# A nanobody against a ferredoxin-domain protein from Sporocytophaga

The surface covered by this binder belongs to a (2Fe-2S) ferredoxin domain-containing protein from Sporocytophaga. A strand and neighbouring loops present aromatic rings and a leucine, while nearby loops and helices add acidic and basic side chains.

Target sequence: MSKEPKKPEKIFYVCTGSKCKKKGGKLIQKSLKGLIKENKLRNLAVIKTGCTDRCKLGPVVCVQPENSWHFFMDVQKAAGLLEEIHEEKNKE

The binder is a 121-residue nanobody, starting as: QVQLQESGGGLVQAGGSLRLSCAASGTLSSDNVGGWYRQAPGKEREFVAAINDDGRTKYADSVKGRFTISRDNAKNTVYLQMNSLKPEDTAVYYCAVYDPRRRRYGYYEYWGQGTQVTVSS

Folding the sequences together gives this model.
Amino acid sequence: MSKEPKKPEKIFYVCTGSKCKKKGGKLIQKSLKGLIKENKLRNLAVIKTGCTDRCKLGPVVCVQPENSWHFFMDVQKAAGLLEEIHEEKNKE
Amino acid sequence: QVQLQESGGGLVQAGGSLRLSCAASGTLSSDNVGGWYRQAPGKEREFVAAINDDGRTKYADSVKGRFTISRDNAKNTVYLQMNSLKPEDTAVYYCAVYDPRRRRYGYYEYWGQGTQVTVSS
């Protein structure tokens, strides 16, 4: 039984800076937030970030706490990543 | 551990072509991203091209239309076809691979030793 407010177990950091926005970063952020809300995945969160020095490989999504970096993202790949992470939790 | 070995560099006349290869030894995740960077004397290393696992590509503006990145996943090899070469393309070309499946300590970023490309006018 938890004694403290529940915190997200995993966080998706999505670059929505101007370079990543032109490549679809904003759409990815909105899609992930929508999927999390619709499926009641309270252990996951999405946070916006500014551009990184890796924006040339964008859109970029970083997943914490494992610090995994995902390049060439689009809405479909982001949904697949979310599903993969959710399934990994369920297997534990 | 993954090691990268570039090959295919050399001396070529302006307007000519070269094909660079980057062979990876060891095991990479299937969703890795391959890329090429270059560094001319006295300049910072700059991005040239990248290719992801589904074949989508990105190029620096200075090489669009002249260079083509490709990959052969069965051979763990990334290629850079360089056409219409100019003297300003002279540089050491480095292969890079990003493996996103590093779950606890970040991503793996691997670099080759570099191969010299010299374009004479």

Numbering is sequential along each chain and follows no antibody scheme. The structures are computed, so every effect on binding is a prediction rather than a measurement. Each trial is compared with its parent, the best design so far.

## Trial 1: R56Y

Introduce R56Y and the predicted result is a decline in binding. In the parent, R56 of the binder's CDR2 loop lies against target F72, hydrogen-bonds to its backbone and forms a salt bridge with target D74. Tyrosine cannot supply that charge, a plausible cause, although the variant has no reliable pose. The edit is dropped.

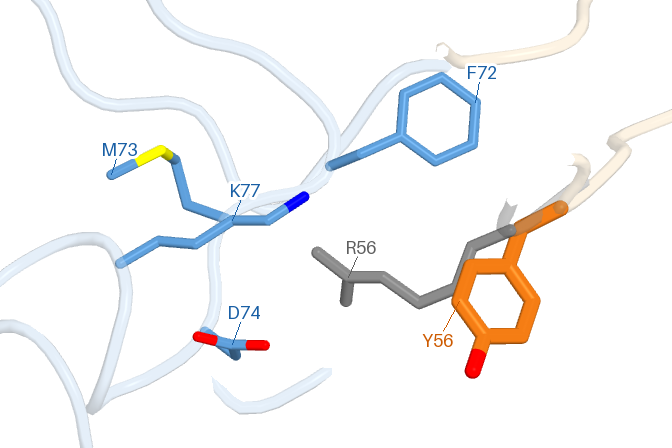
R56Y beside target F72, M73, D74 and K77, with the old side chain gray, the new one orange and target residues blue. In every panel, a dashed line is a polar contact in that particular model; the description keeps to bonds found in a majority of the models.

## Trial 2: T57L

With T57L, the binder is expected to bind less tightly. T57 in CDR2 only grazes target F72, and the variant cannot be placed with confidence, so the contacts leave the loss unexplained. The parent stays.

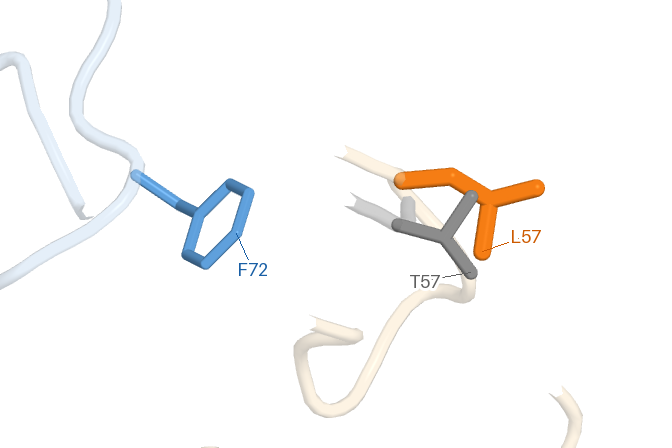
T57L beside target F72.

## Trial 3: Y107H

If Y107H is engineered into this binder, the target is predicted to find it a roughly unchanged partner. Y107 in CDR3 hydrogen-bonds to target R54 and rests against both R54 and W69. The smaller histidine makes no lasting contact, suggesting that these interactions contribute little in this parent. The edit is not adopted.

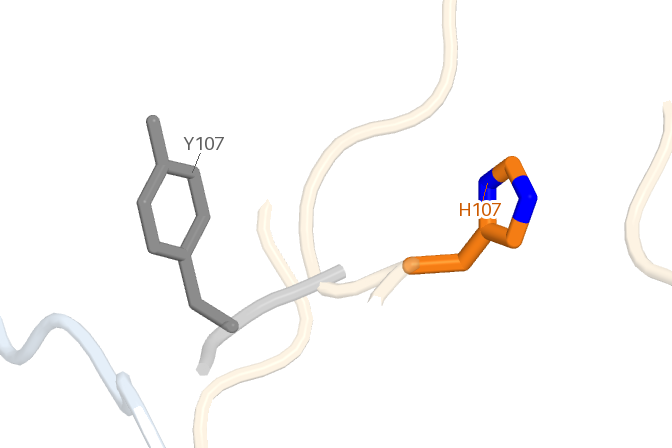
Y107H, with the parent laid onto the new pose and no target residue near enough to draw.

## Trial 4: V33F and Y98F

The V33F, Y98F variant is modelled to bind less tightly than the parent. Binder V33 in CDR1 touches target F71 and F72, while Y98 in CDR3 meets target L57 and F71. Phenylalanine may crowd the first site, and it removes a hydroxyl at the second. The variant's pose is uncertain and the effects cannot be separated. Neither edit is kept.

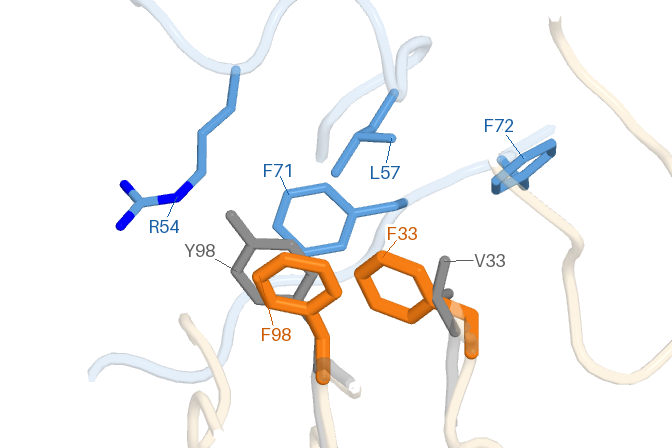
V33F and Y98F laid onto the parent's pose, with target R54, L57, F71 and F72.

## Trial 5: Y98E

The predicted effect of Y98E on affinity is detrimental. The parent's tyrosine ring lies against the nonpolar target residues L57 and F71, which would offer a glutamate little in return for shedding its water. That remains an inference, since no dependable pose emerges. Y98 stays.

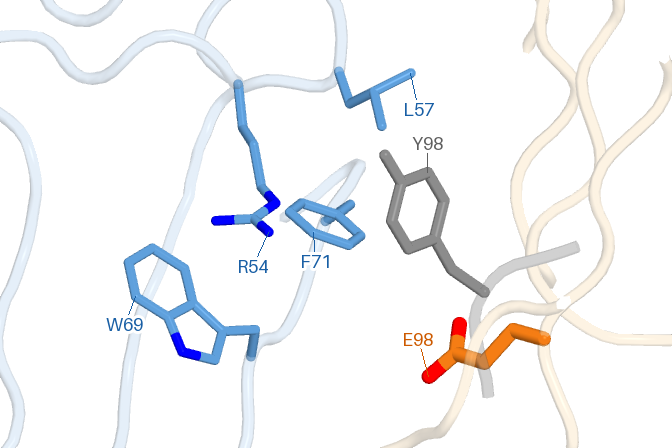
Y98E laid onto the parent's pose, with target R54, L57, W69 and F71.

## Trial 6: V33Q, R103K and E109Q

For the V33Q, R103K, E109Q variant, binding is predicted to deteriorate. In the parent, V33 contacts target F71 and F72, R103 pairs with target E88, and E109 brushes target R54. A polar glutamine may suit the phenyl rings poorly, but with three edits and an unresolved pose, no single cause stands out. All are discarded.

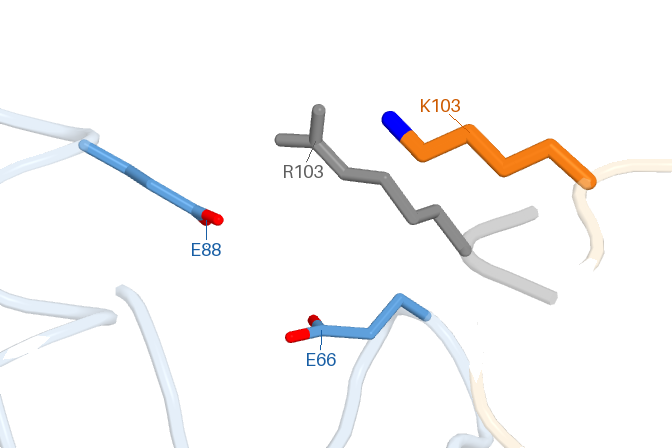
R103K laid onto the parent's pose, with target E66 and E88.

## Trial 7: D53E and Y105R

Introduce D53E and Y105R and the computed result is an improvement in binding. In CDR2, the longer E53 preserves the salt bridge to target K77. In CDR3, Y105 skims target E66 and N67, whereas R105 finds no regular partner, and binder R103 loses its bridge to target E88.

Added positive charge near the target's glutamates may help, but the contacts do not account for the gain. Both edits are carried forward.

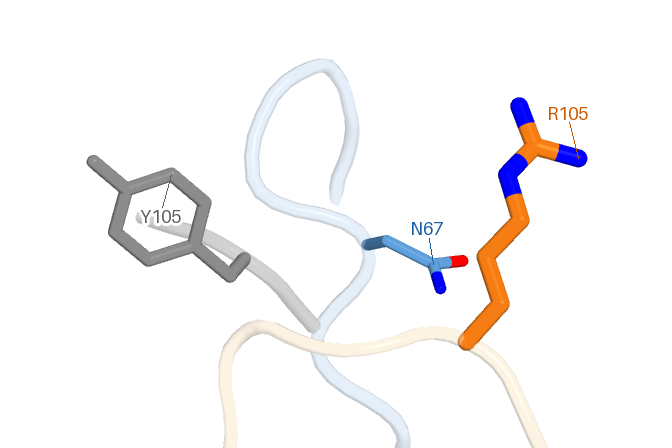
Y105R near target N67, with the parent laid onto the new pose.

## Trial 8: N52Y, D54L and R103K

With N52Y, D54L and R103K, the binder is expected to bind much less tightly. In this parent, N52 sits against target F72, D54 bridges to target K77, and R103 has no stable contact. Extra bulk at 52 or the missing charge at 54 could each disturb CDR2, though the variant has no trustworthy pose. The parent stays.

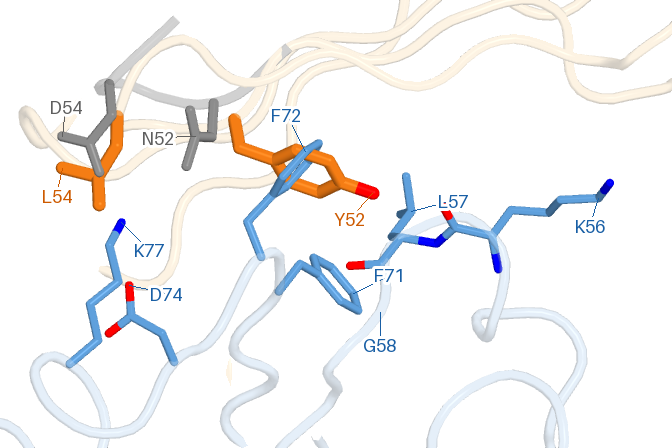
N52Y and D54L laid onto the parent's pose, with target residues including F71, F72, D74 and K77.

## Trial 9: E53S and R102Y

Engineering in E53S and R102Y is predicted to make the binder a looser partner. Serine gives up the salt bridge from binder position 53 to target K77. In CDR3, Y102 replaces an unengaged arginine and reaches target E66, S68, H70, L81 and I85, while R103 regains target E88.

The lost charge pair may outweigh these additions, although neither edit is tested alone. More contact need not mean a better design, and both are dropped.

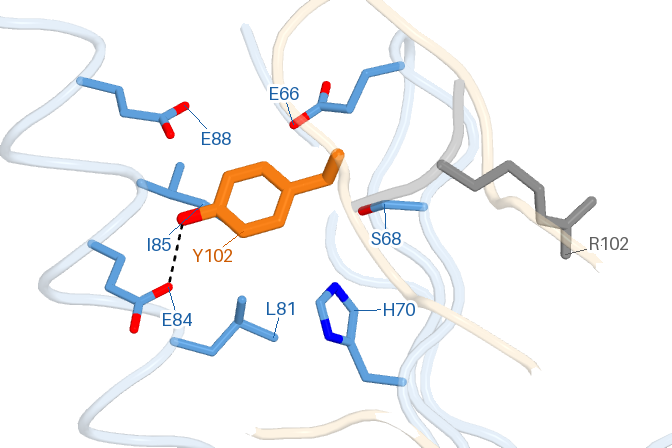
R102Y among target residues including E66, S68, H70, L81 and I85, with the parent laid onto the new pose.

## Trial 10: P100Y

The P100Y variant is modelled to bind more tightly than the parent. Proline at this CDR3 position touches target H70, and tyrosine extends the contact to target S68. Elsewhere, binder R102 settles against target E84, while Y107 stops leaning on target R54.

The larger ring probably covers the target's strand better, and removing proline may let the loop adjust. The edit is carried forward.

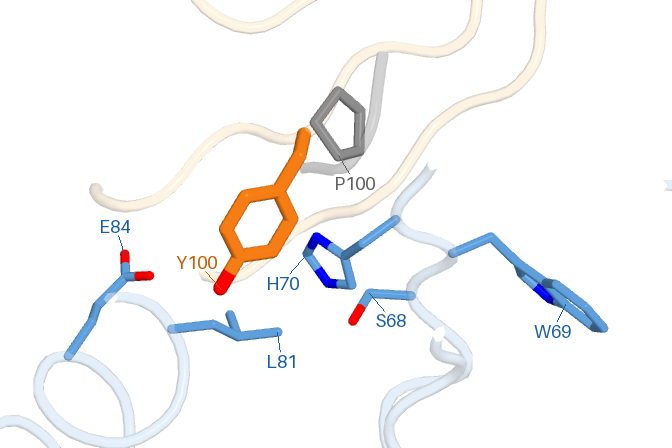
P100Y with target S68, W69, H70, L81 and E84.

## Trial 11: K58Q and Y100S

The expected effect of K58Q with Y100S on affinity is detrimental. K58 in CDR2 lies along target L57 and F72 and hydrogen-bonds to the backbone of G58. Glutamine retains only the F72 contact. The small S100 scarcely reaches the strand that tyrosine covers, and binder Y107 trades packing against target S68 for R54. Either edit could explain the loss, and neither is kept.

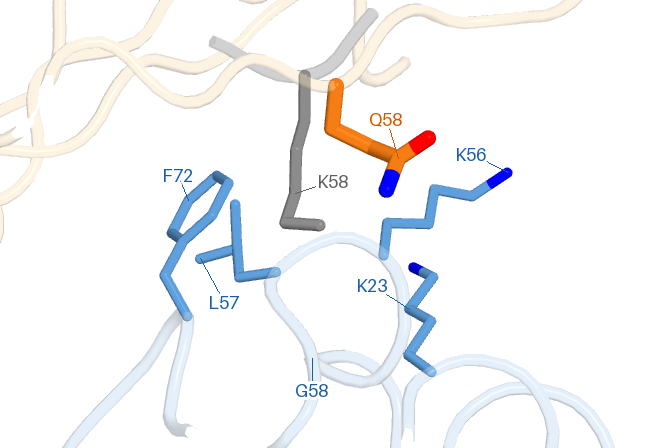
K58Q with target K23, K56, L57, G58 and F72.

## Trial 12: N52L and R102N

For the N52L, R102N variant, predicted binding deteriorates sharply. The parent's N52 adjoins target F72, and its R102 now both rests on target E84 and forms a salt bridge with it. Asparagine lacks arginine's reach and charge, while leucine may fit poorly at 52. No convincing pose is available to test either idea, and both edits are dropped.

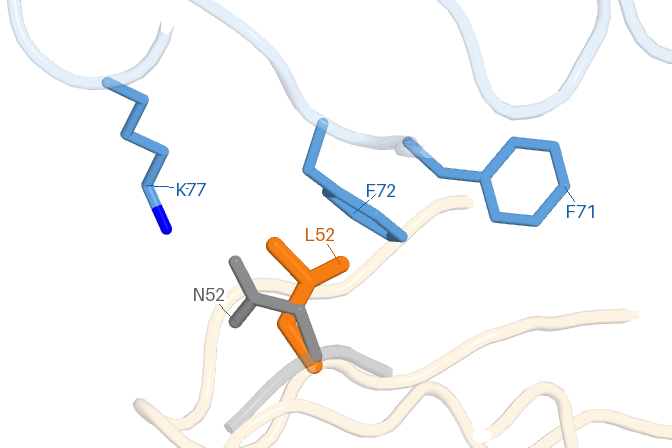
N52L laid onto the parent's pose, with target F71, F72 and K77.

## Trial 13: N32Y, T57L and R104P

Introduce N32Y, T57L and R104P and the prediction is improved binding. Binder positions 32 and 104 make no persistent target contact before or after, and 57 still only grazes target F72. Binder Y100, however, shifts from target S68 to W69 and hydrogen-bonds to its backbone, while R105 approaches the like charge of target K10.

The benefit appears indirect, perhaps through proline restricting CDR3, but no edit can be credited alone. T57L, unfavorable by itself in trial 2, may simply be tolerated here. All three are carried forward.

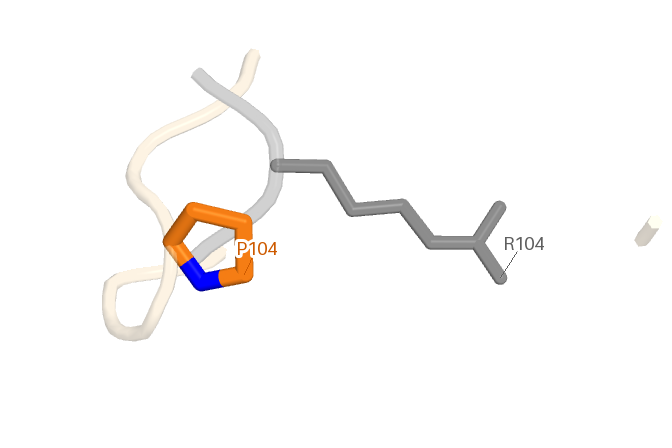
R104P, with no target residue near enough to draw.

## Trial 14: E53Y, K58W and R102H

With E53Y, K58W and R102H, the binder is expected to bind far less tightly. In the parent, these positions provide a salt bridge to target K77, a backbone hydrogen bond to target G58 and a salt bridge to target E84, respectively. Largely neutral rings are unlikely to reproduce what those flexible, charged side chains do, though the variant's placement is uncertain. The parent stays.

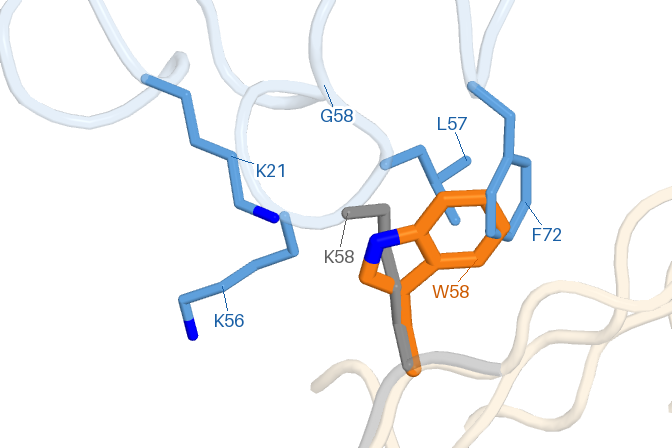
K58W laid onto the parent's pose, with target K21, K56, L57, G58 and F72.

## Trial 15: E109Q

If E109Q is engineered in, the target is predicted to find the binder a much looser partner. In this parent, E109 of CDR3 forms a salt bridge with target R54, whereas glutamine holds no contact. The pose shifts: binder Y100 loses its hold on target W69, R102 no longer rests on target E84, and Y107 meets target H70.

Because the two side chains are similar in size, the charge probably helps to position CDR3. E109 stays.

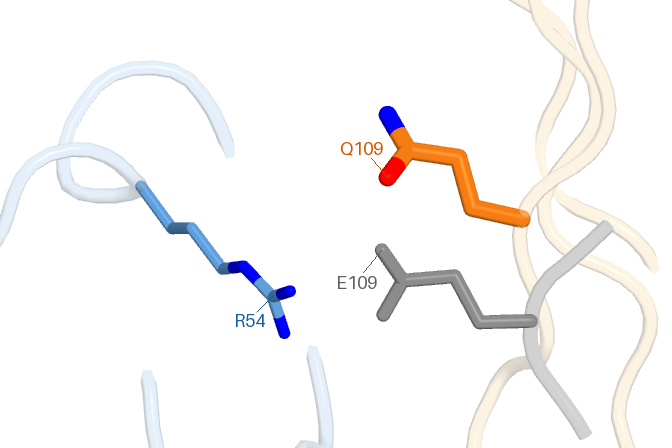
E109Q beside target R54.

## Trial 16: K58A, Y100R and R105Y

The K58A, Y100R, R105Y variant is modelled to bind much less tightly than the parent. A58 keeps target F72 but loses L57 and G58. R100 gives up target W69 and only brushes H70. The parent's R105 bridges to target E66 and E88 and lies against I85, whereas Y105 merely skims E84 and E88.

The pose also moves, and binder R102 loses its packing against target E84. Any of these losses may contribute, and no edit is kept.

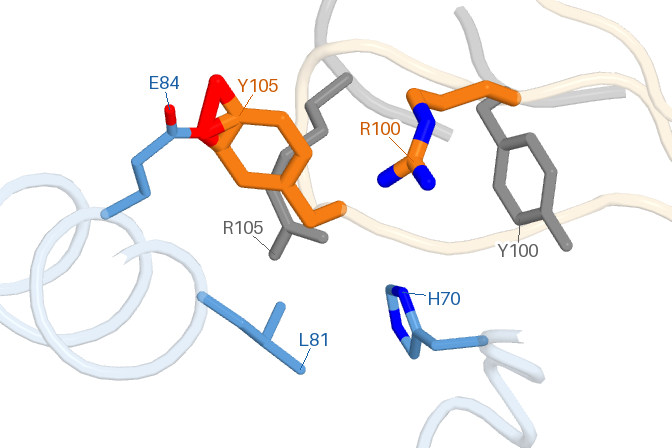
Y100R and R105Y with target H70, L81 and E84, the parent laid onto the new pose.

## The design with N32Y, D53E, T57L, P100Y, R104P and Y105R

The best design overall comes from trial 13 and includes the edits of trials 7 and 10. It is predicted to bind far better than the start, with moderate confidence in the modelled interface.

Its sequence: QVQLQESGGGLVQAGGSLRLSCAASGTLSSDYVGGWYRQAPGKEREFVAAINEDGRLKYADSVKGRFTISRDNAKNTVYLQMNSLKPEDTAVYYCAVYDYRRRPRGYYEYWGQGTQVTVSS

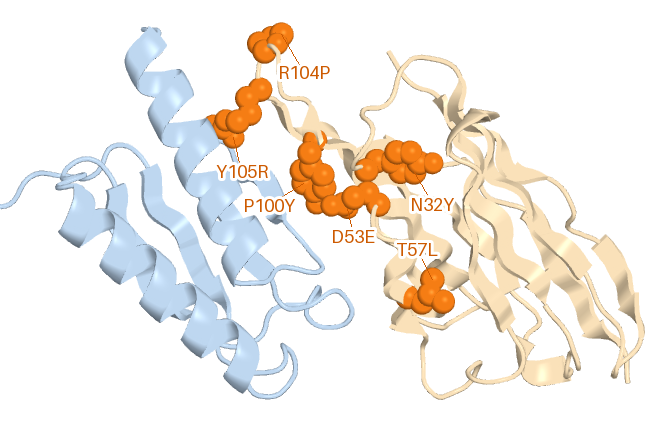
The whole final complex, with the target pale blue, the binder pale orange and side chains that differ from the start as orange spheres.

## What this target wants from a binder

The predictions favor a nonpolar center over target L57, F71 and F72, covered by binder V33, F47, A50, N52 and Y98. Long, basic R56 and K58 add packing while reaching target D74 and the G58 backbone, respectively. Tyrosine at 100, against target W69 and H70, is the only gain isolated by a single edit.

Around this center, the predictions favor complementary charges: binder acids at 53 and 54 for target K77, an acid at 109 for target R54, and arginines at 102 and 105 for target E84, E66 and E88. Of these, only E109 is supported by an edit made alone.

They disfavor removing the charge at binder position 56 or 109, or placing an acid at 98. Less certainly, because the edits come in groups, they also disfavor enlarging V33, putting a bulky nonpolar residue at 52, or replacing K58.